# Fitting a minibinder to a greasy, charged site on a YdhG-like protein

Exposed tryptophan, methionine, phenylalanine and tyrosine offer a binder plenty to bury, but here they lie among lysines and arginines. Covering the greasy side chains without stranding the charged ones is the problem posed by this site on a bacterial YdhG-like domain-containing protein.

The target sequence: MTAKRAPNSATASKNITKRIQELGDWRGETLAWVRQVIHDADPEIQEEWKWMGTPVWSHDGGVCTGESYKQVVKLTFFRGASLQDPRKLFNSSLEGNTRRAIDIRAGEKLNEAAFKKLIRAAVAANSAATRASTSGGRSGRRSPT

The starting binder, a helical protein of 91 residues: MAEELFERLKGMSPEELRAFVDEAMELYREAAAARGNEEKVAEFFVFMELMLDRLLFIKEEDGQPPGNPDYQEVLEFMIRYFLRSLEEARQ

Folding the sequences together gives this model.
């Protein structure tokens, strides 16, 4: 398997680590846990640092963000509207056209097994979309930038 | 053009900002669809919606941790990203 490393991915990981350390409270602990569980669900996940300092996890496209606010850690799933969510982890951005989000507040715990399943479903949705795009017989190739 | 758009948007209500974001997404979708770039549309939609969420969180004083951009910086970033993306989609 030859997954291409996105530009600045090593820098993105350093920035995410720094953000976790600088938060210095339950939000940093929450982001660290989220990061580890995402990696456990998908060891090939890539880390990005986008859009004015936003952690992003991607595999064949965006999977989710890891946003930190004063009272919430927010995980926005790029394709959340199209994912099955039987454990109702999505609790925010419920009106989004494509996205859904998980708002995590102090003292709240996310069901780890359900979250891993959600991550894997998001990756599978990305991979299915990529296969449909390439199997259409088009000659063009997307360049990583 | 970016300065004119910034002046128009900086005083907008949440409802007016939502309407602008919806219009921007439709303009981008149309331009990108003409060139078969539907994958970029999904990312652009998430970007625009995320920027709107940030503007609204800051307005409600549930802003970002220290060292994060303020309302004006987020608005300027969103506008520049939108204009650049739209220009690229039309080329």
């Amino acid at each position: 398997m030859t997954a291409k490393r996105a530009p600045n991915s090593a820098t993105a990981s350093k920035n995410i680590t720094k953000r976790i350390q600088e938060l210095g409270d339950w939000r940093g602990e929450t982001l660290a846990w989220v990061r580890q569980v995402i990696h456990d669900a998908d060891p090939e996940i890539q880390e990005e640092w986008k859009w004015m300092g936003t952690p992003v996890w991607s595999h064949d496209g965006g999977v989710c963000t890891g946003e930190s606010y004063k009272q919430v850690v927010k995980l926005t799933f790029f394709r959340g509207a199209s994912l099955q969510d039987p454990r109702k982890l999505f609790n925010s951005s419920l009106e989004g056209n494509t996205r859904r989000a998980i708002d995590i507040r102090a003292g709240e715990k996310l069901n780890e097994a359900a979250f891993k399943k959600l991550i894997r479903a998001a990756v599978a949705a990305n991979s299915a979309a990529t296969r449909a795009s390439t199997s259409g017989g088009r000659s063009g190739r997307r360049s990583p930038t | 053009m970016a300065e004119e758009l910034f002046e128009r948007l900086k005083g907008m209500s949440p409802e007016e900002l939502r309407a602008f974001v919806d219009e921007a997404m439709e303009l981008y979708r149309e331009a990108a669809a003409a060139r078969g770039n539907e994958e970029k549309v999904a990312e652009f939609f998430v970007f625009m919606e995320l920027m709107l969420d940030r503007l609204l969180f800051i307005k409600e004083e549930d802003g970002q941790p220290p060292g994060n951009p303020d309302y004006q910086e987020v608005l300027e970033f969103m506008i520049r990203y939108f204009l650049r993306s739209l220009e690229e989609a039309r080329q």

All structures and binding effects here are computed, so however plausible, they remain predictions. Each variant is compared with its parent, the best design up to that point.

## 1. What happens when position 53 loses its charge?

The edit is D to N at position 53, in the binder's third helix, where the aspartate forms a salt bridge with target R99. It is computed to be favorable, and the variant becomes the parent.

The pose shifts: N53 rests against target Y69, while binder M51 and E61 reach target W51 and K70. The new fit apparently outweighs the lost salt bridge.

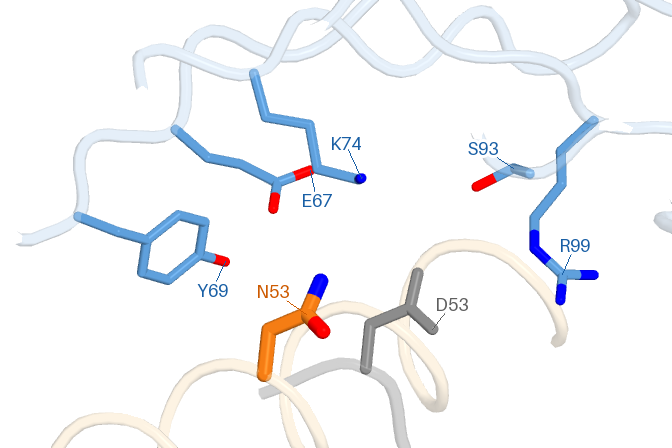
D to N at position 53, with the old side chain gray, the new one orange and target residues, including Y69 and R99, blue. These views use one predicted model apiece and draw its polar contacts as dashes; the description keeps to bonds found in a majority of the models.

## 2. How do polar replacements fare around target W51 and M52?

This variant combines A to V at position 42, R to D at 54 and F to Q at 77. Binder A42 grazes target F78 and T98, R54 hydrogen-bonds to target T54 and the W51–G53 backbone, and F77 covers target W51 and M52. The set is computed to be strongly unfavorable and is dropped.

In a different pose, D54 and Q77 hydrogen-bond to target Y69 and E67, and V42 has no steady partner. Losing the aromatic cover may matter, but no edit is isolated.

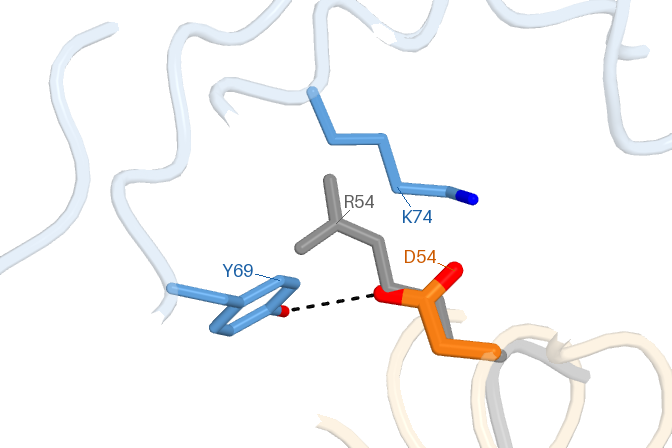
R to D at position 54 near target Y69 and K74, with the old binder laid onto the new pose.

## 3. What comes of reworking three side chains along helix 3?

The edits are E to Q at position 39, F to G at 47 and R to L at 54. Binder E39 skims target D60, G61 and R79, F47 leans on target W51, and R54 bonds to the backbone there. Together they are computed to be unfavorable, so the parent stays.

Q39 bonds to target D60's backbone and L54 meets target Y69. G47 hardly reaches target W51, though binder Y81 now does. Glycine's lost bulk and poor helix propensity are plausible costs.

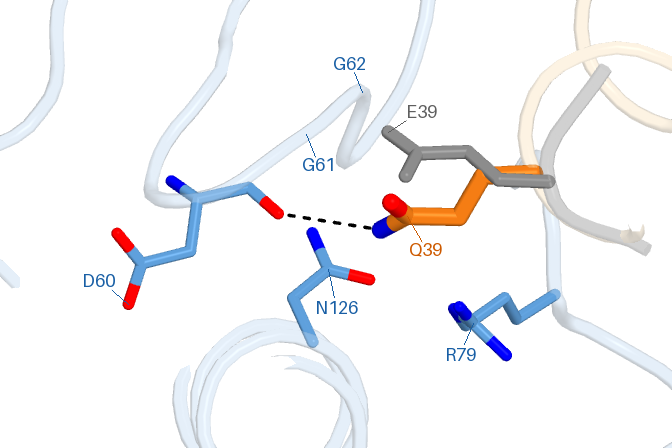
E to Q at position 39, near target D60, G61 and R79.

## 4. Does the shape of the hydrophobic side chains matter?

Here E to A at position 39 joins V to L at 46 and F to I at 57. Binder E39 is marginal, V46 sits among target W51, T76, F78 and R99, and F57 lies against target Y69 and K70. The computed effect is neutral, and the edits are set aside.

The pose shifts, with L46 keeping target F78 and R99, and I57 keeping Y69. Binder E43 loses its contacts while R54 gains a salt bridge to target E67, so gains may offset losses.

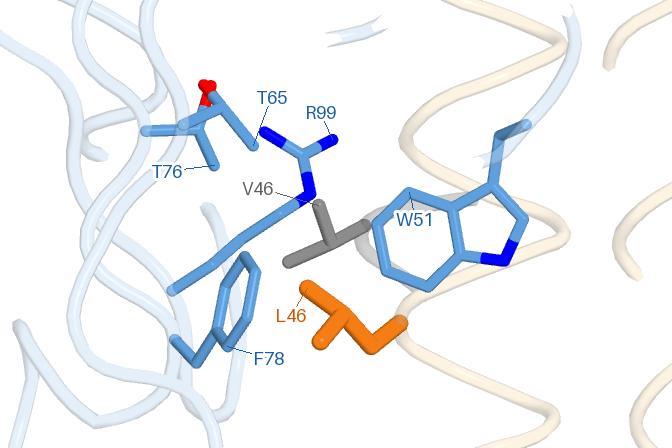
V to L at position 46, among target W51, T76, F78 and R99.

## 5. What does leucine do at position 43?

Binder E43 pairs with target K50 and lies against target W51 and F78. Changing E to L at position 43 is computed to be unfavorable, and the glutamate stays.

L43 holds on to W51 alone. Leucine suits an aromatic neighbor but cannot balance a lysine, which probably explains the cost.

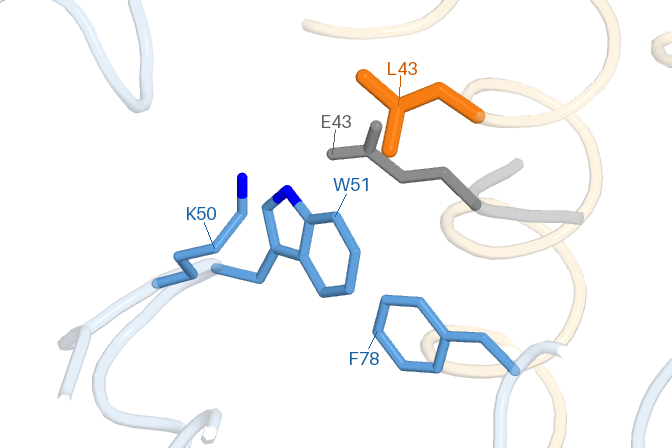
E to L at position 43, beside target K50, W51 and F78.

## 6. And what does lysine do there?

E to K at position 43 reverses the charge facing target K50. This edit is also computed to be unfavorable and is discarded.

K43 still contacts target W51 and F78 but puts a positive charge near K50. Since the packing survives, charge is the likely cause.

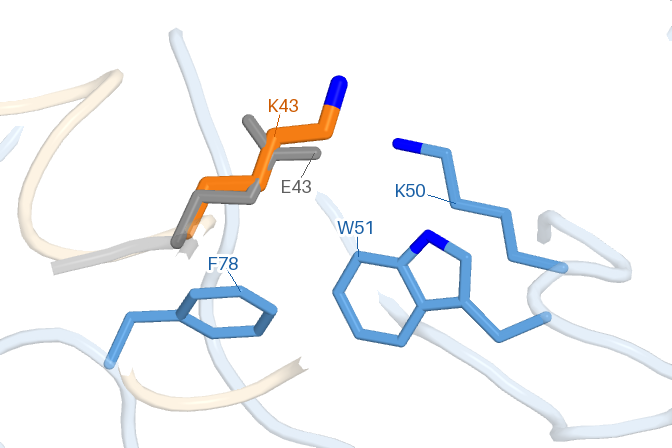
E to K at position 43, beside target K50, W51 and F78.

## 7. How does threonine sit at position 39?

The edit, E to T at position 39, shortens a side chain that only brushes target D60, G61 and R79. The computed outcome is essentially unchanged, and the parent stands.

T39 hydrogen-bonds to target R79, while binder L50 leaves target W51. An exposed bond may gain little over bonding to water.

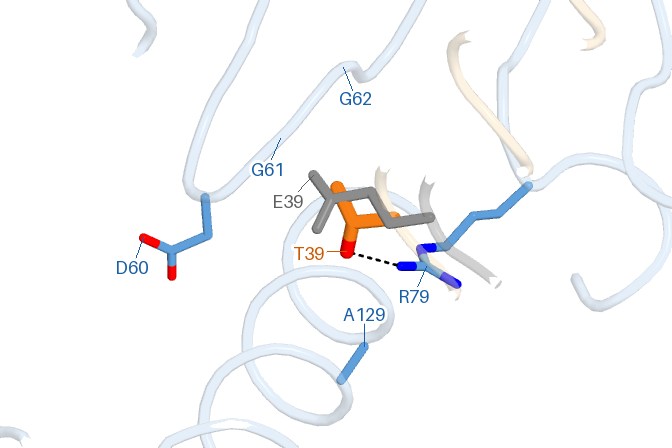
E to T at position 39, near target D60, G61 and R79.

## 8. What follows when two acids become neutral?

This variant makes M to F at position 25, E to N at 43 and E to L at 49. Binder M25 grazes target R99, while E43 and E49 form salt bridges with target K50 and R99. The combination is computed to be highly unfavorable and goes no further.

The model cannot place this binder reliably, leaving no contacts to interpret. Removing both salt bridges is a reasonable suspect.

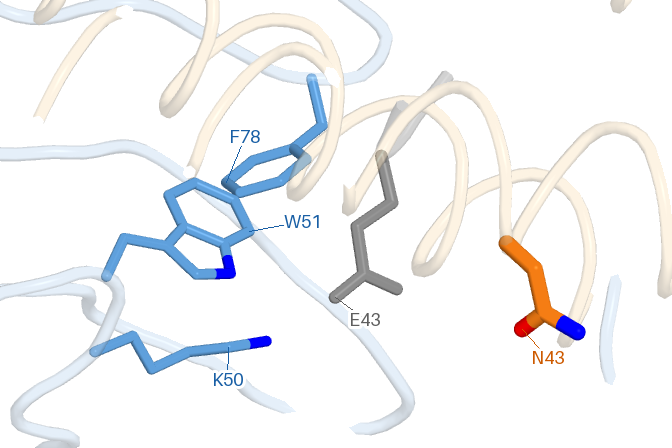
E to N at position 43 near target K50, W51 and F78, with the variant laid onto the earlier design's pose.

## 9. Ring or acid at position 57?

F to E at position 57 replaces the ring lying against target Y69 and K70. The swap is computed to be favorable, giving a new parent.

E57 still packs against Y69 and adds a hydrogen bond to the K70 backbone. Elsewhere, binder E49 bonds to target S93 and binder E73 reaches target M52. Glutamate seems to suit this spot by offering both a carbon stem and a polar tip.

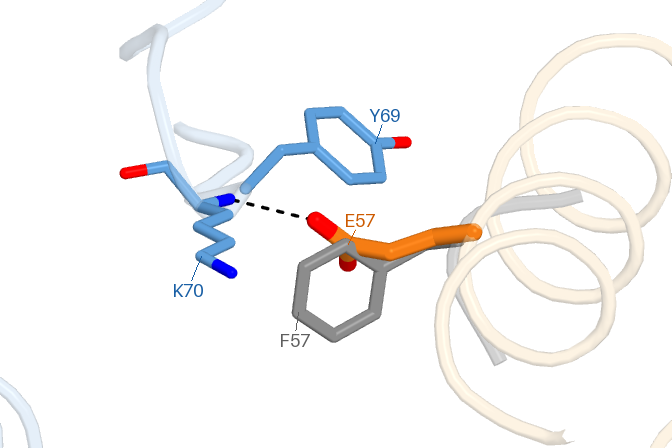
F to E at position 57, beside target Y69 and K70.

## 10. How does the helix take a proline at 43?

E to P at position 43 replaces the partner of target K50, W51 and F78. Its computed effect is severely unfavorable, and it is not kept.

Of those three, P43 touches only F78. Proline removes the charge and lacks a backbone NH, so helix strain may compound the loss.

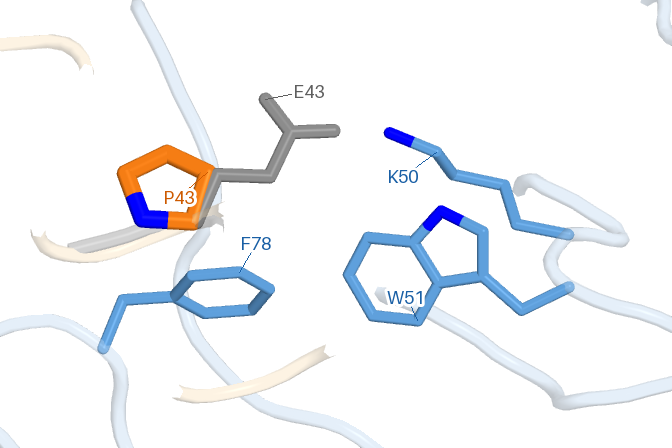
E to P at position 43, beside target K50, W51 and F78.

## 11. Does size matter at position 74?

In the binder's fourth helix, V to L at position 74 enlarges a residue resting on target M52. The edit is computed to be neutral, so valine remains.

L74 only skims M52, and binder R54 and E73 stop packing against it. Binder M51 regains target W51, perhaps compensating.

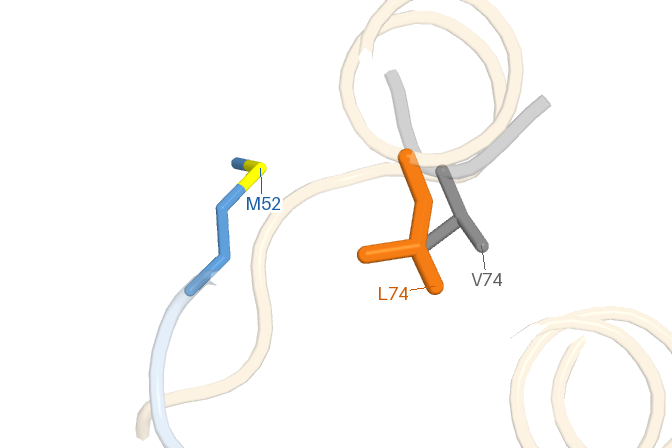
V to L at position 74, beside target M52.

## 12. What does more hydrophobic character bring?

The edits are V to I at position 46, R to Y at 54 and E to I at 73. Binder V46 nestles against target W51, T76, F78 and R99, while R54 and E73 both contact target M52. The trio is computed to be unfavorable, leaving the parent in place.

I46 keeps the same partners. Y54 bonds to target T54 and meets Y69, but leaves M52, which I73 scarcely reaches. Binder V74 also loses M52 as binder M51 gains it, so a poorer fit there is possible.

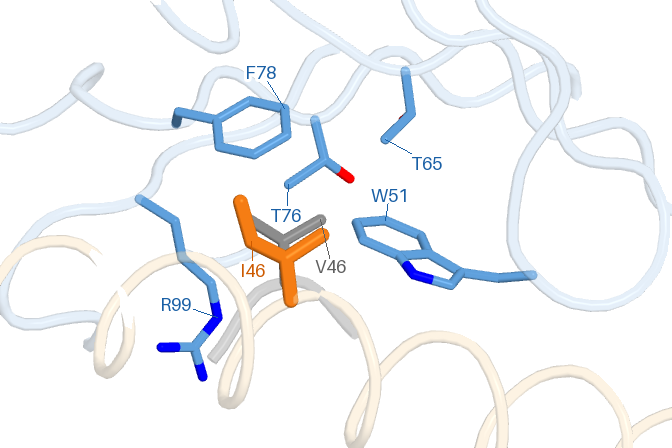
V to I at position 46, among target W51, T76, F78 and R99.

## 13. How much rests on the arginine at 54?

R to K at position 29 and F to Y at 45 accompany R to A at 54. Binder R29 has no steady partner, F45 skims target N97, T98 and R99, and R54 bonds to target T54 and the M52 backbone. The computed result is little different, and the parent is retained.

A54 just brushes target Y69, while Y45 settles on target T98. The arginine thus looks dispensable, at least in this combination, and its loss alone may not explain the earlier setbacks.

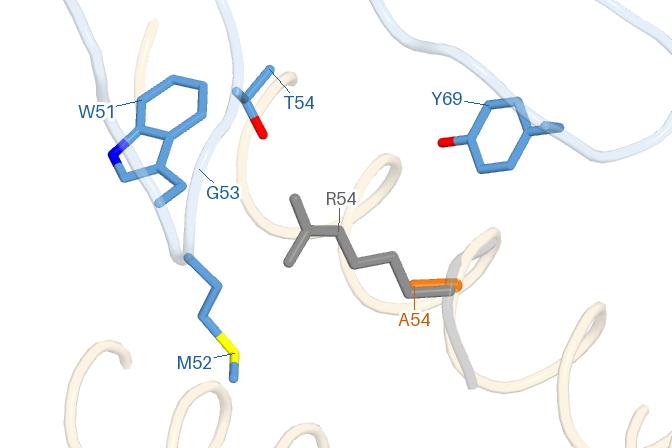
R to A at position 54, near target W51, M52, T54 and Y69.

## 14. What do three amides do?

This variant has M to Q at position 25, E to Q at 61 and V to N at 74. Binder M25 and E61 lightly touch target R99 and K70, and V74 lies on target M52. The set is computed to be very unfavorable and is dropped.

Neither glutamine finds a steady partner. N74 bonds to the backbone of target W51 and M52, while binder R54 leaves M52 and nears the like-charged target R19. Trading nonpolar packing for hydrogen bonds may contribute.

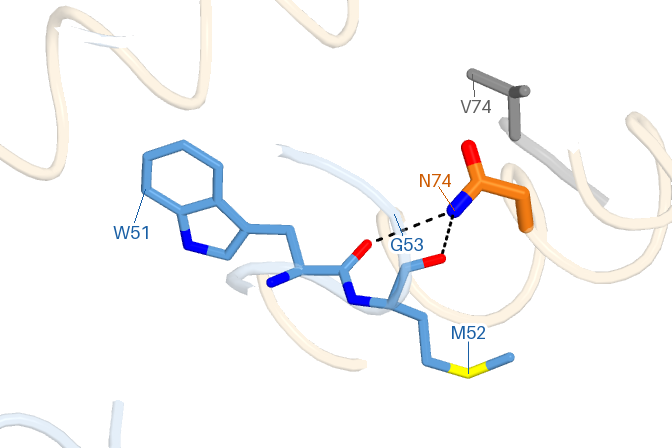
V to N at position 74 near target W51, M52 and G53, with the old binder laid onto the new pose.

## 15. How much does the acidity of helix 3 count?

The edits are E to A at position 43, E to K at 49 and E to H at 57. These glutamates engage target K50, R99 and the K70 backbone, respectively. Replacing them is computed to be strongly unfavorable, and all three stay.

A43 keeps only target F78, K49 puts like charge beside target R99, and H57 keeps target Y69 without the backbone bond. Lost charge complementarity probably dominates.

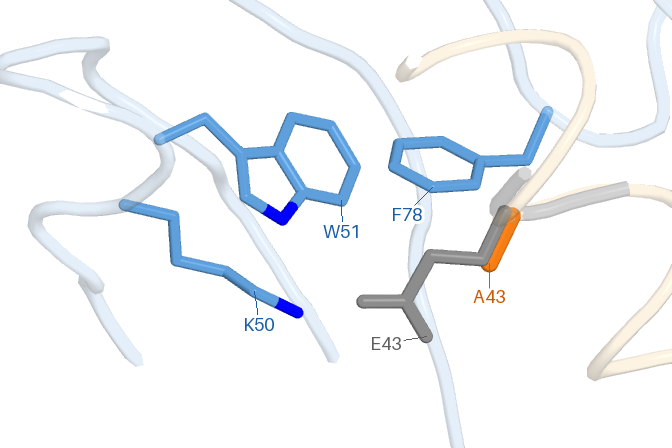
E to A at position 43, beside target K50, W51 and F78.

## 16. How does proline fare at 42, with two other edits?

A to P at position 42 comes with F to S at 45 and D to R at 70. Binder A42 grazes target F78 and T98, F45 skims target N97 through R99, and D70 has no steady partner. This combination is computed to be favorable and is carried forward.

P42 packs against target F78, R79 and T98, S45 remains marginal, and R70 makes no lasting contact. Proline may fit better here than at 43 because it displaces no salt bridge, but credit cannot be divided among the edits.

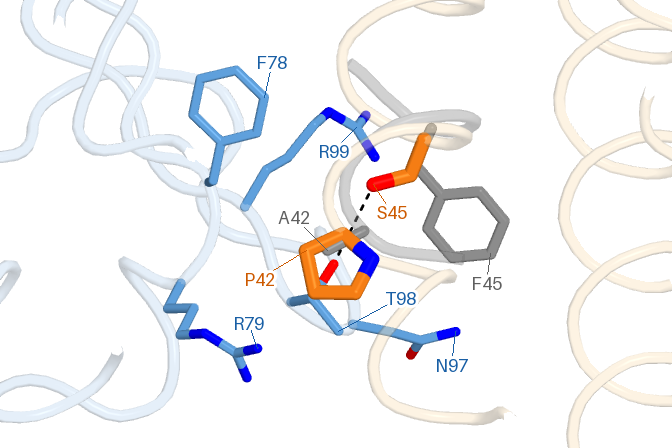
A to P at position 42 and F to S at 45, near target F78, R79, T98 and R99.

## The resulting design and what the target wants

The best design overall carries P42, S45, N53, E57 and R70. It is computed to be far more favorable than the start, with a confidently predicted interface.

Its sequence: MAEELFERLKGMSPEELRAFVDEAMELYREAAAARGNEEKVPEFSVFMELMLNRLLEIKEEDGQPPGNPRYQEVLEFMIRYFLRSLEEARQ

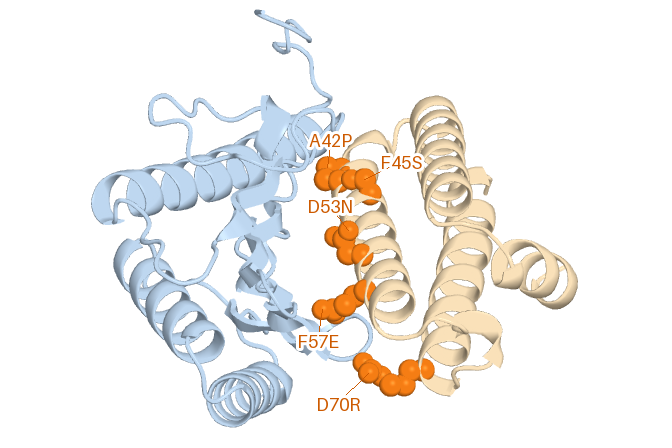
The final complex, with the target pale blue, the binder pale orange and side chains that differ from the start as orange spheres.

The predictions favor a nonpolar core bordered by well-placed acids. Binder V46, F47, V74 and F77 cover the patch formed by target W51, M52 and F78, with P42 at its edge. Glutamate at binder position 43, facing target K50, has the clearest support, since each single replacement is computed to be unfavorable. Binder E49 pairs with target R99, though it is never edited alone.

Near target Y69, the predictions prefer neutral asparagine at binder position 53 and glutamate at 57. Position 39 appears tolerant, and 54 can be alanine in at least one setting. They argue against proline at 43, positive charge facing target K50 or R99 and, more tentatively, glycine or polar replacements in the nonpolar core.